# Mutating an antibody against a phosphopantetheine binding protein

The target is a phosphopantetheine binding protein from Streptomycetaceae, or possibly one domain of it. Its site spans helices and a loop, mixing hydrophobic and acidic side chains.

Target sequence: MTAPMSSGPTLQEFTALCADILGVPELAPESNFFDEGGDSISAARLAVELDERWELQIDMFEIFTAANIHELHSGMSEALSVE

Starting antibody Fv: VH: EVQLVESGGGLVQPGGSLRLSCAASGFTISSAVIHWVRQAPGKGLEWVAYIAPERGETSYADSVKGRFTISADTSKNTAYLQMNSLRAEDTAVYYCARTLIGSSWVMDYWGQGTLVTVSS VL: DIQMTQSPSSLSASVGDRVTITCRASQSIAFSLAWYQQKPGKAPKLLIYSASKLGSGVPSRFSGSRSGTDFTLTISSLQPEDFATYYCQQYLIAPFTFGQGTKVEIK

Numbering is sequential along each chain. Antibody residues are marked VH or VL, and all others belong to the target. Every structure and outcome here is a computer prediction, untested by experiment.

## 1. What does VH I101A do?

VH I101, in CDR-H3, rests against target F61 and T65. The mutation is predicted to be neutral, and the starting design remains the running best. Alanine keeps F61 and loses T65, while VH R55 gains contact with target F34. A bulky side chain seems unnecessary here.

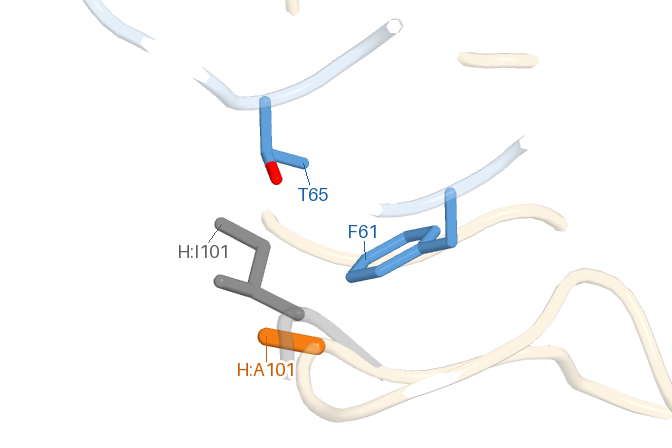
VH I101A beside target F61 and T65, with the old side chain gray, the new one orange and target residues blue. Here and below, any dashes link polar atoms that lie close in one sampled model; the text goes by what most predictions agree on, which may be fewer bonds.

## 2. How do VH Y50I and VH S104Y fare?

VH Y50 grazes target F64, and VH S104 hydrogen-bonds to D59. The pair ranks worse and is dropped. No reliable complex emerges. Tyrosine may be too long to reproduce the serine's bond, though either mutation could be responsible.

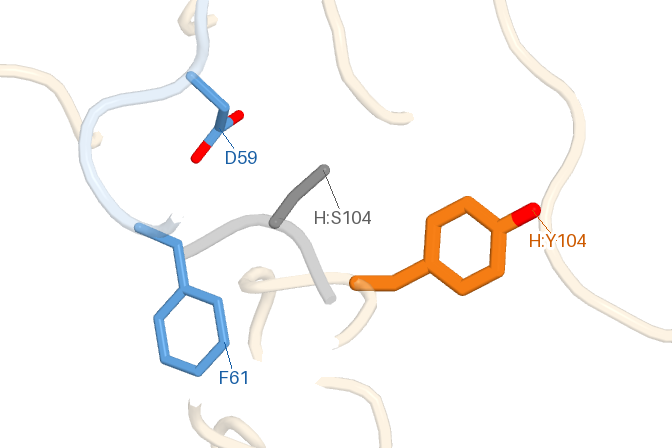
VH S104Y, laid onto the earlier design's pose, with target D59 and F61.

## 3. What about VH S104A with VL I93K?

VH S104 bonds to target D59, while VL I93, in CDR-L3, lies against I41 and A44. This variant is expected to be a weaker binder and is discarded. Its placement is uncertain. Alanine lacks the bonding hydroxyl and lysine brings charge to a hydrophobic patch, so both are plausible causes.

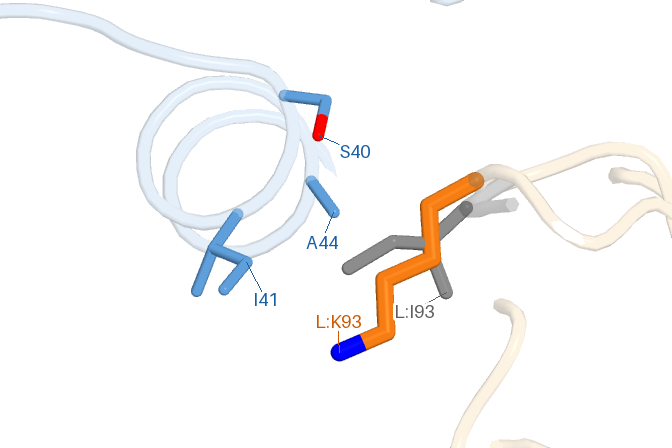
VL I93K with target S40, I41 and A44.

## 4. What follows from VH W105M and VL S28M?

VH W105 contacts target F61 and F64, and its backbone hydrogen-bonds to D59. VL S28 only brushes V48 and E52. Together the mutations are predicted to weaken binding, so neither is kept. Without a dependable pose, their effects cannot be separated.

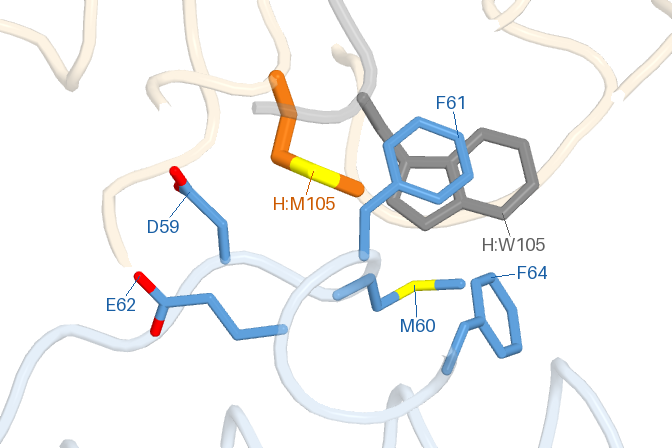
VH W105M with target D59, M60, F61, E62 and F64.

## 5. How does VH I101V combine with VL F31T?

VH I101 touches target F61 and T65, and VL F31 lies along Q57, I58 and D59. The combination ranks worse and is set aside. The model cannot place it with confidence. Since VH 101 tolerates alanine, losing the aromatic ring at VL 31 is the likelier cause.

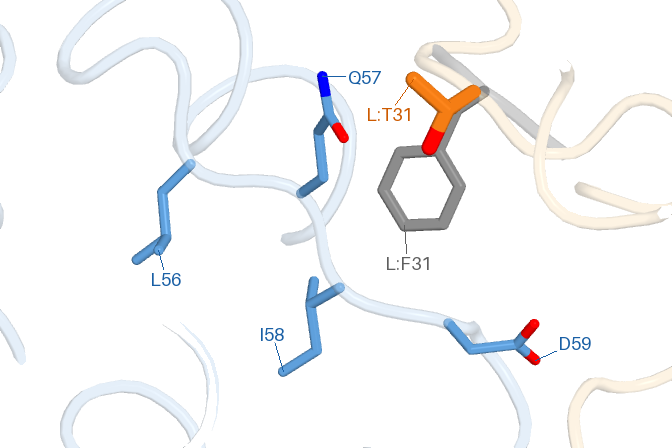
VL F31T with target L56, Q57, I58 and D59.

## 6. What happens with VH W105T and VL S50E?

VH W105 meets target D59, F61 and F64, while VL S50 skims D59. The pair is predicted to be tolerated, with no gain, and the starting design stays. Threonine retains only F61, and glutamate puts negative charge near the acidic D59. These contacts look poorer and do not explain the even result, but tryptophan appears replaceable.

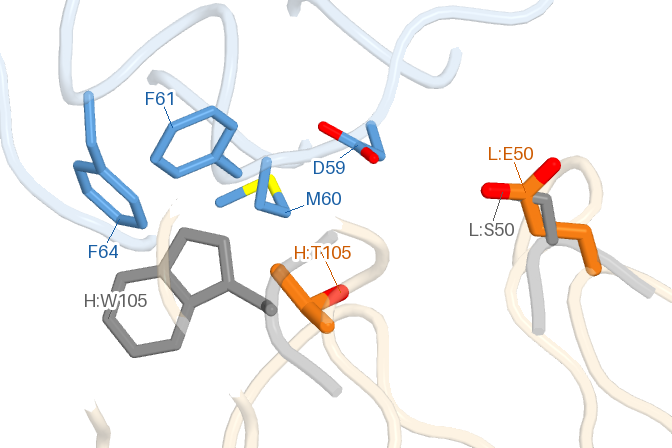
VH W105T and VL S50E with target D59, M60, F61 and F64.

## 7. Where do VH A52F and VH S103K lead?

VH A52, in CDR-H2, has no consistent target contact, and VH S103 grazes D59 and F61. The pair is predicted to strengthen binding and becomes the running best. Phenylalanine reaches target F64, while lysine only brushes F61. Added aromatic packing is a likely reason, although lysine's charge may also suit this acidic target.

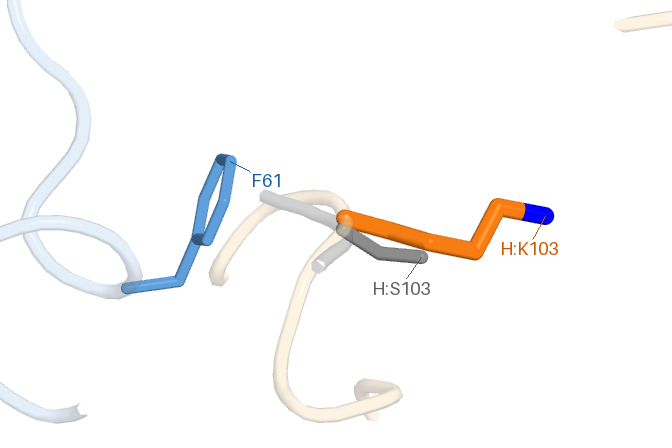
VH S103K with target F61.

## 8. What is the effect of VL L92F?

VL L92 sits against target A44 and M60. The mutation is predicted to be highly damaging and is rejected. No trustworthy pose remains. Made alone, it suggests that this space accepts a flexible, branched side chain but cannot fit a rigid ring.

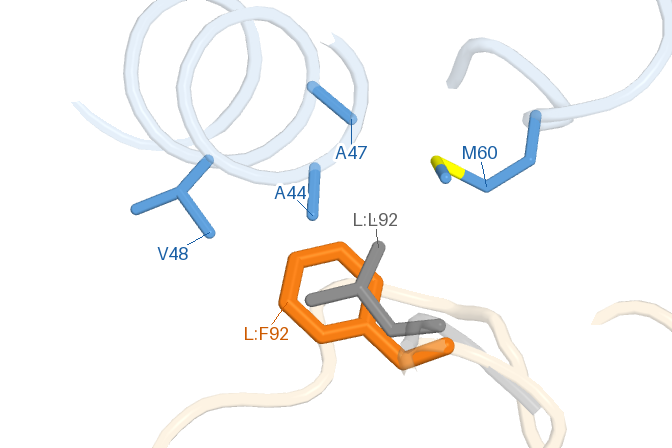
VL L92F with target A44, A47, V48 and M60.

## 9. And VL S50N together with VL L92F?

VL S50 lightly touches target Q57 and D59, and VL L92 contacts A44 and M60. The variant ranks far worse, leaving the step 7 design in place. Its pose is again unresolved. VL L92F could account for the whole loss, so little is learned about asparagine.

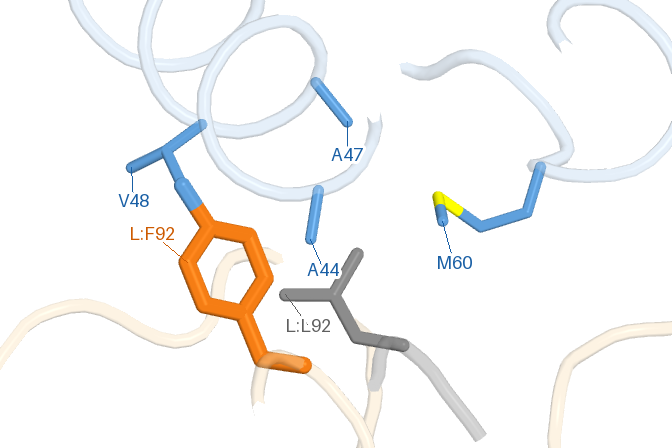
VL L92F in the double mutant, with target A44, A47, V48 and M60.

## 10. What comes of VH I101G and VL I93L?

In the running best, VH I101 has no stable target contact, while VL I93 meets I41 and A44. The pair is predicted to be beneficial and is carried forward. Leucine adds target S40, and glycine grazes F61. Elsewhere, VH T99 gains F61 and VH W105 loses M60. Leucine may fit the helix better, or glycine may let CDR-H3 settle differently.

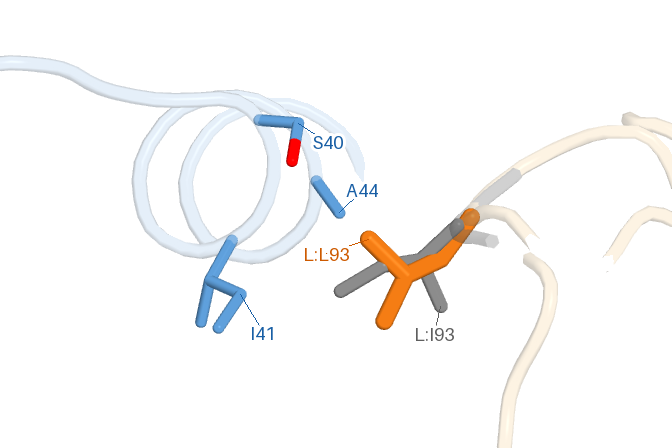
VL I93L with target S40, I41 and A44.

## 11. How do VH K103N and VL A30H compare?

VH K103 brushes target D59 and F61, and VL A30 sits against D51. The result is expected to be a much weaker binder and is dropped. No convincing arrangement is found. Histidine may crowd a spot sized for alanine, and losing lysine's charge could contribute.

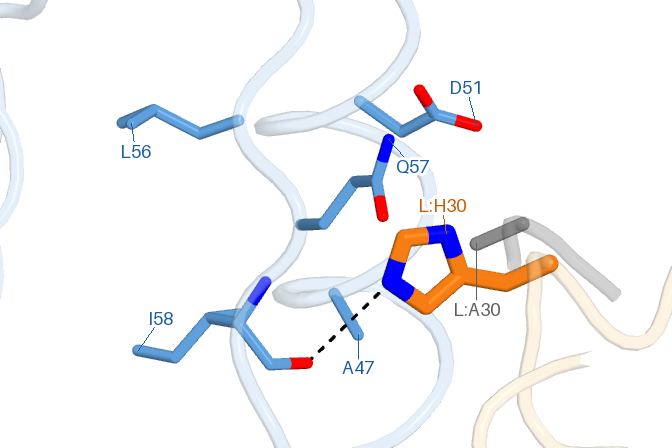
VL A30H with target A47, D51, L56, Q57 and I58.

## 12. What does VH W105M do alone?

VH W105 lies against target F61 and F64, with its backbone bonded to D59. The mutation is predicted to be advantageous and joins the running best. Methionine keeps those interactions and adds M60, perhaps because its flexible chain follows this hydrophobic surface more closely. VH V33 gains F61, while VH E57 loses F64 and VH T99 loses its packing against F61. The step 4 loss may therefore reflect VL S28M or the earlier background.

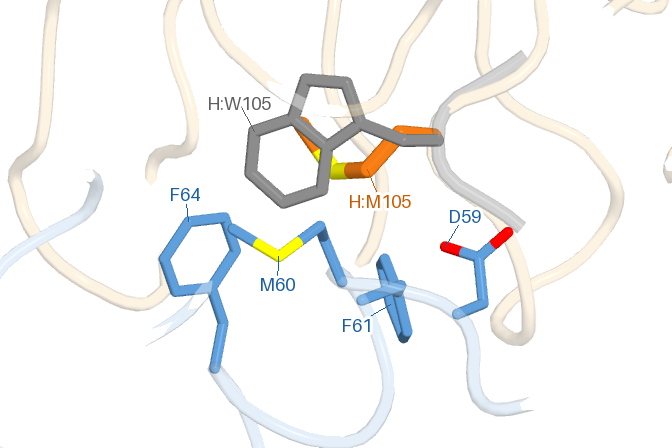
VH W105M with target D59, M60, F61 and F64.

## 13. What about VH S104T with VL Y91D?

VH S104 hydrogen-bonds to target D59, and VL Y91 skims D59 and M60. The pair is predicted to be strongly deleterious and is discarded. Threonine presses against D59 and bonds through its backbone, while aspartate only grazes M60. VH M105 loses M60 and its D59 bond, and VH F52 loses F61. The extra methyl group or a new acid near D59 may displace the neighboring loops.

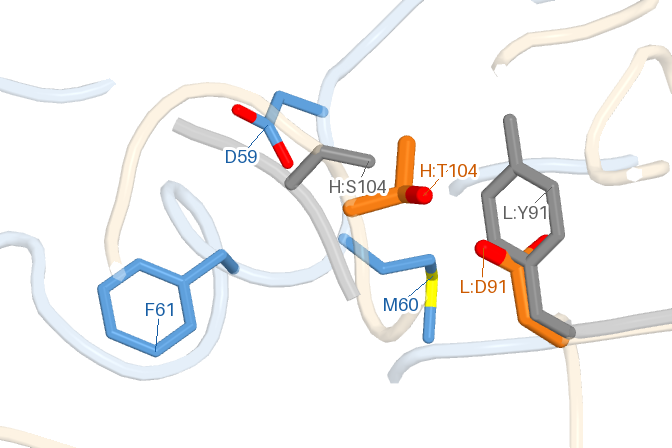
VH S104T and VL Y91D with target D59, M60 and F61.

## 14. How do VH T99V and VH G102D fare?

VH T99 and VH G102 each make only glancing contact with target F61. The variant ranks worse, so the step 12 design stays. Valine still brushes F61, and aspartate has no lasting contact. These small shifts explain little, though replacing glycine could strain the loop, and added negative charge may suit this target poorly.

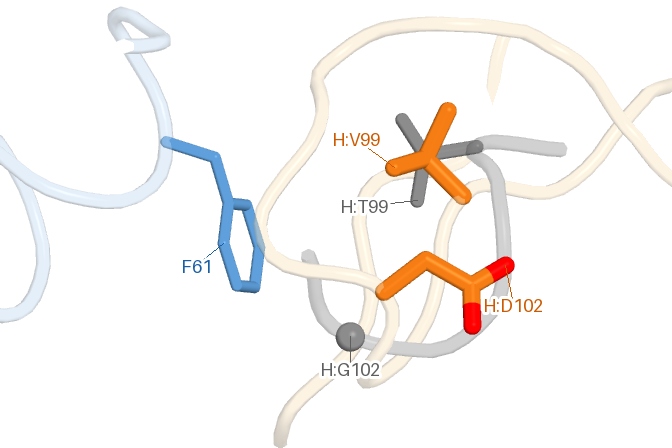
VH T99V and VH G102D with target F61.

## 15. What happens with VH R55Q and VH T99N?

VH R55 contacts target F34 and F64 and hydrogen-bonds to the F64 backbone, while VH T99 grazes F61. The pair ranks better and becomes the running best. Glutamine keeps only its packing against F64, and asparagine still just brushes F61. The contacts do not account for the gain, and neither mutation can be credited alone.

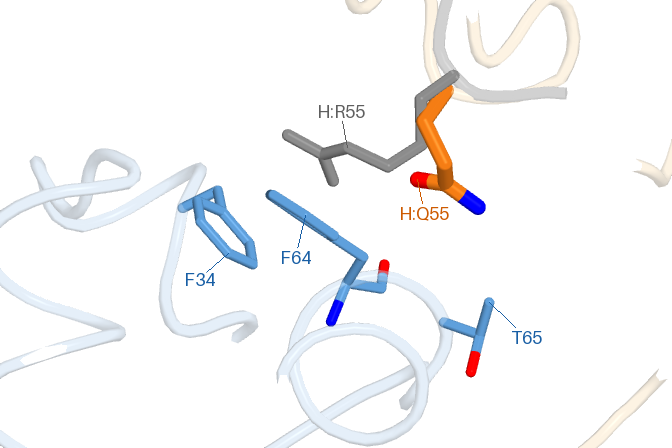
VH R55Q with target F34, F64 and T65.

## Which design ranks best overall?

The step 15 design ranks far better than the start, with a confidently predicted interface. It carries VH A52F, R55Q, T99N, I101G, S103K and W105M, plus VL I93L.

Final sequence: VH: EVQLVESGGGLVQPGGSLRLSCAASGFTISSAVIHWVRQAPGKGLEWVAYIFPEQGETSYADSVKGRFTISADTSKNTAYLQMNSLRAEDTAVYYCARNLGGKSMVMDYWGQGTLVTVSS VL: DIQMTQSPSSLSASVGDRVTITCRASQSIAFSLAWYQQKPGKAPKLLIYSASKLGSGVPSRFSGSRSGTDFTLTISSLQPEDFATYYCQQYLLAPFTFGQGTKVEIK

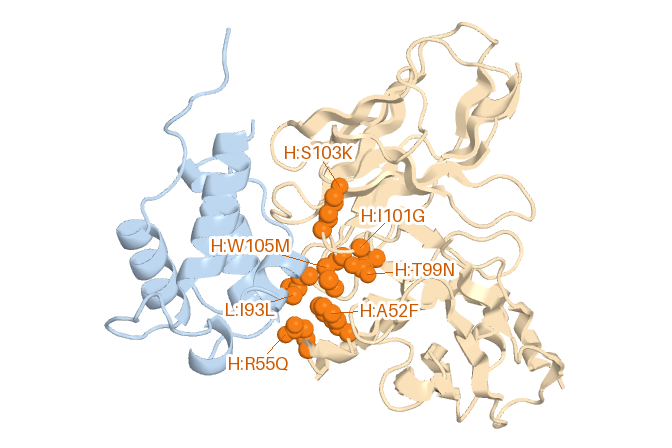
The final complex, with the target pale blue, the antibody pale orange and side chains that differ from the start as orange spheres.

## What does this target want from a binder?

The predictions favor hydrophobic cover over target M60, F61 and F64, supplied by an aromatic VH F52 and a flexible VH M105, with VH V33, Q55 and E57 alongside. Target D59 takes hydrogen bonds from the small VH S104 and the VH M105 backbone. VH 101 needs no bulk.

On the light chain, they favor leucines at VL 92 and VL 93 against the helix bearing target S40, I41 and A44. Around target D51, the best design keeps a small VL A30, an aromatic VL F31 and a salt bridge from the framework residue VL R66, which is never varied.

The clearest thing to avoid is phenylalanine at VL 92. Evidence from paired mutations also argues, less firmly, against replacing VH S104, enlarging VL A30, shrinking VL F31, charging VL 93, or placing aspartate at VL 91 or VH 102.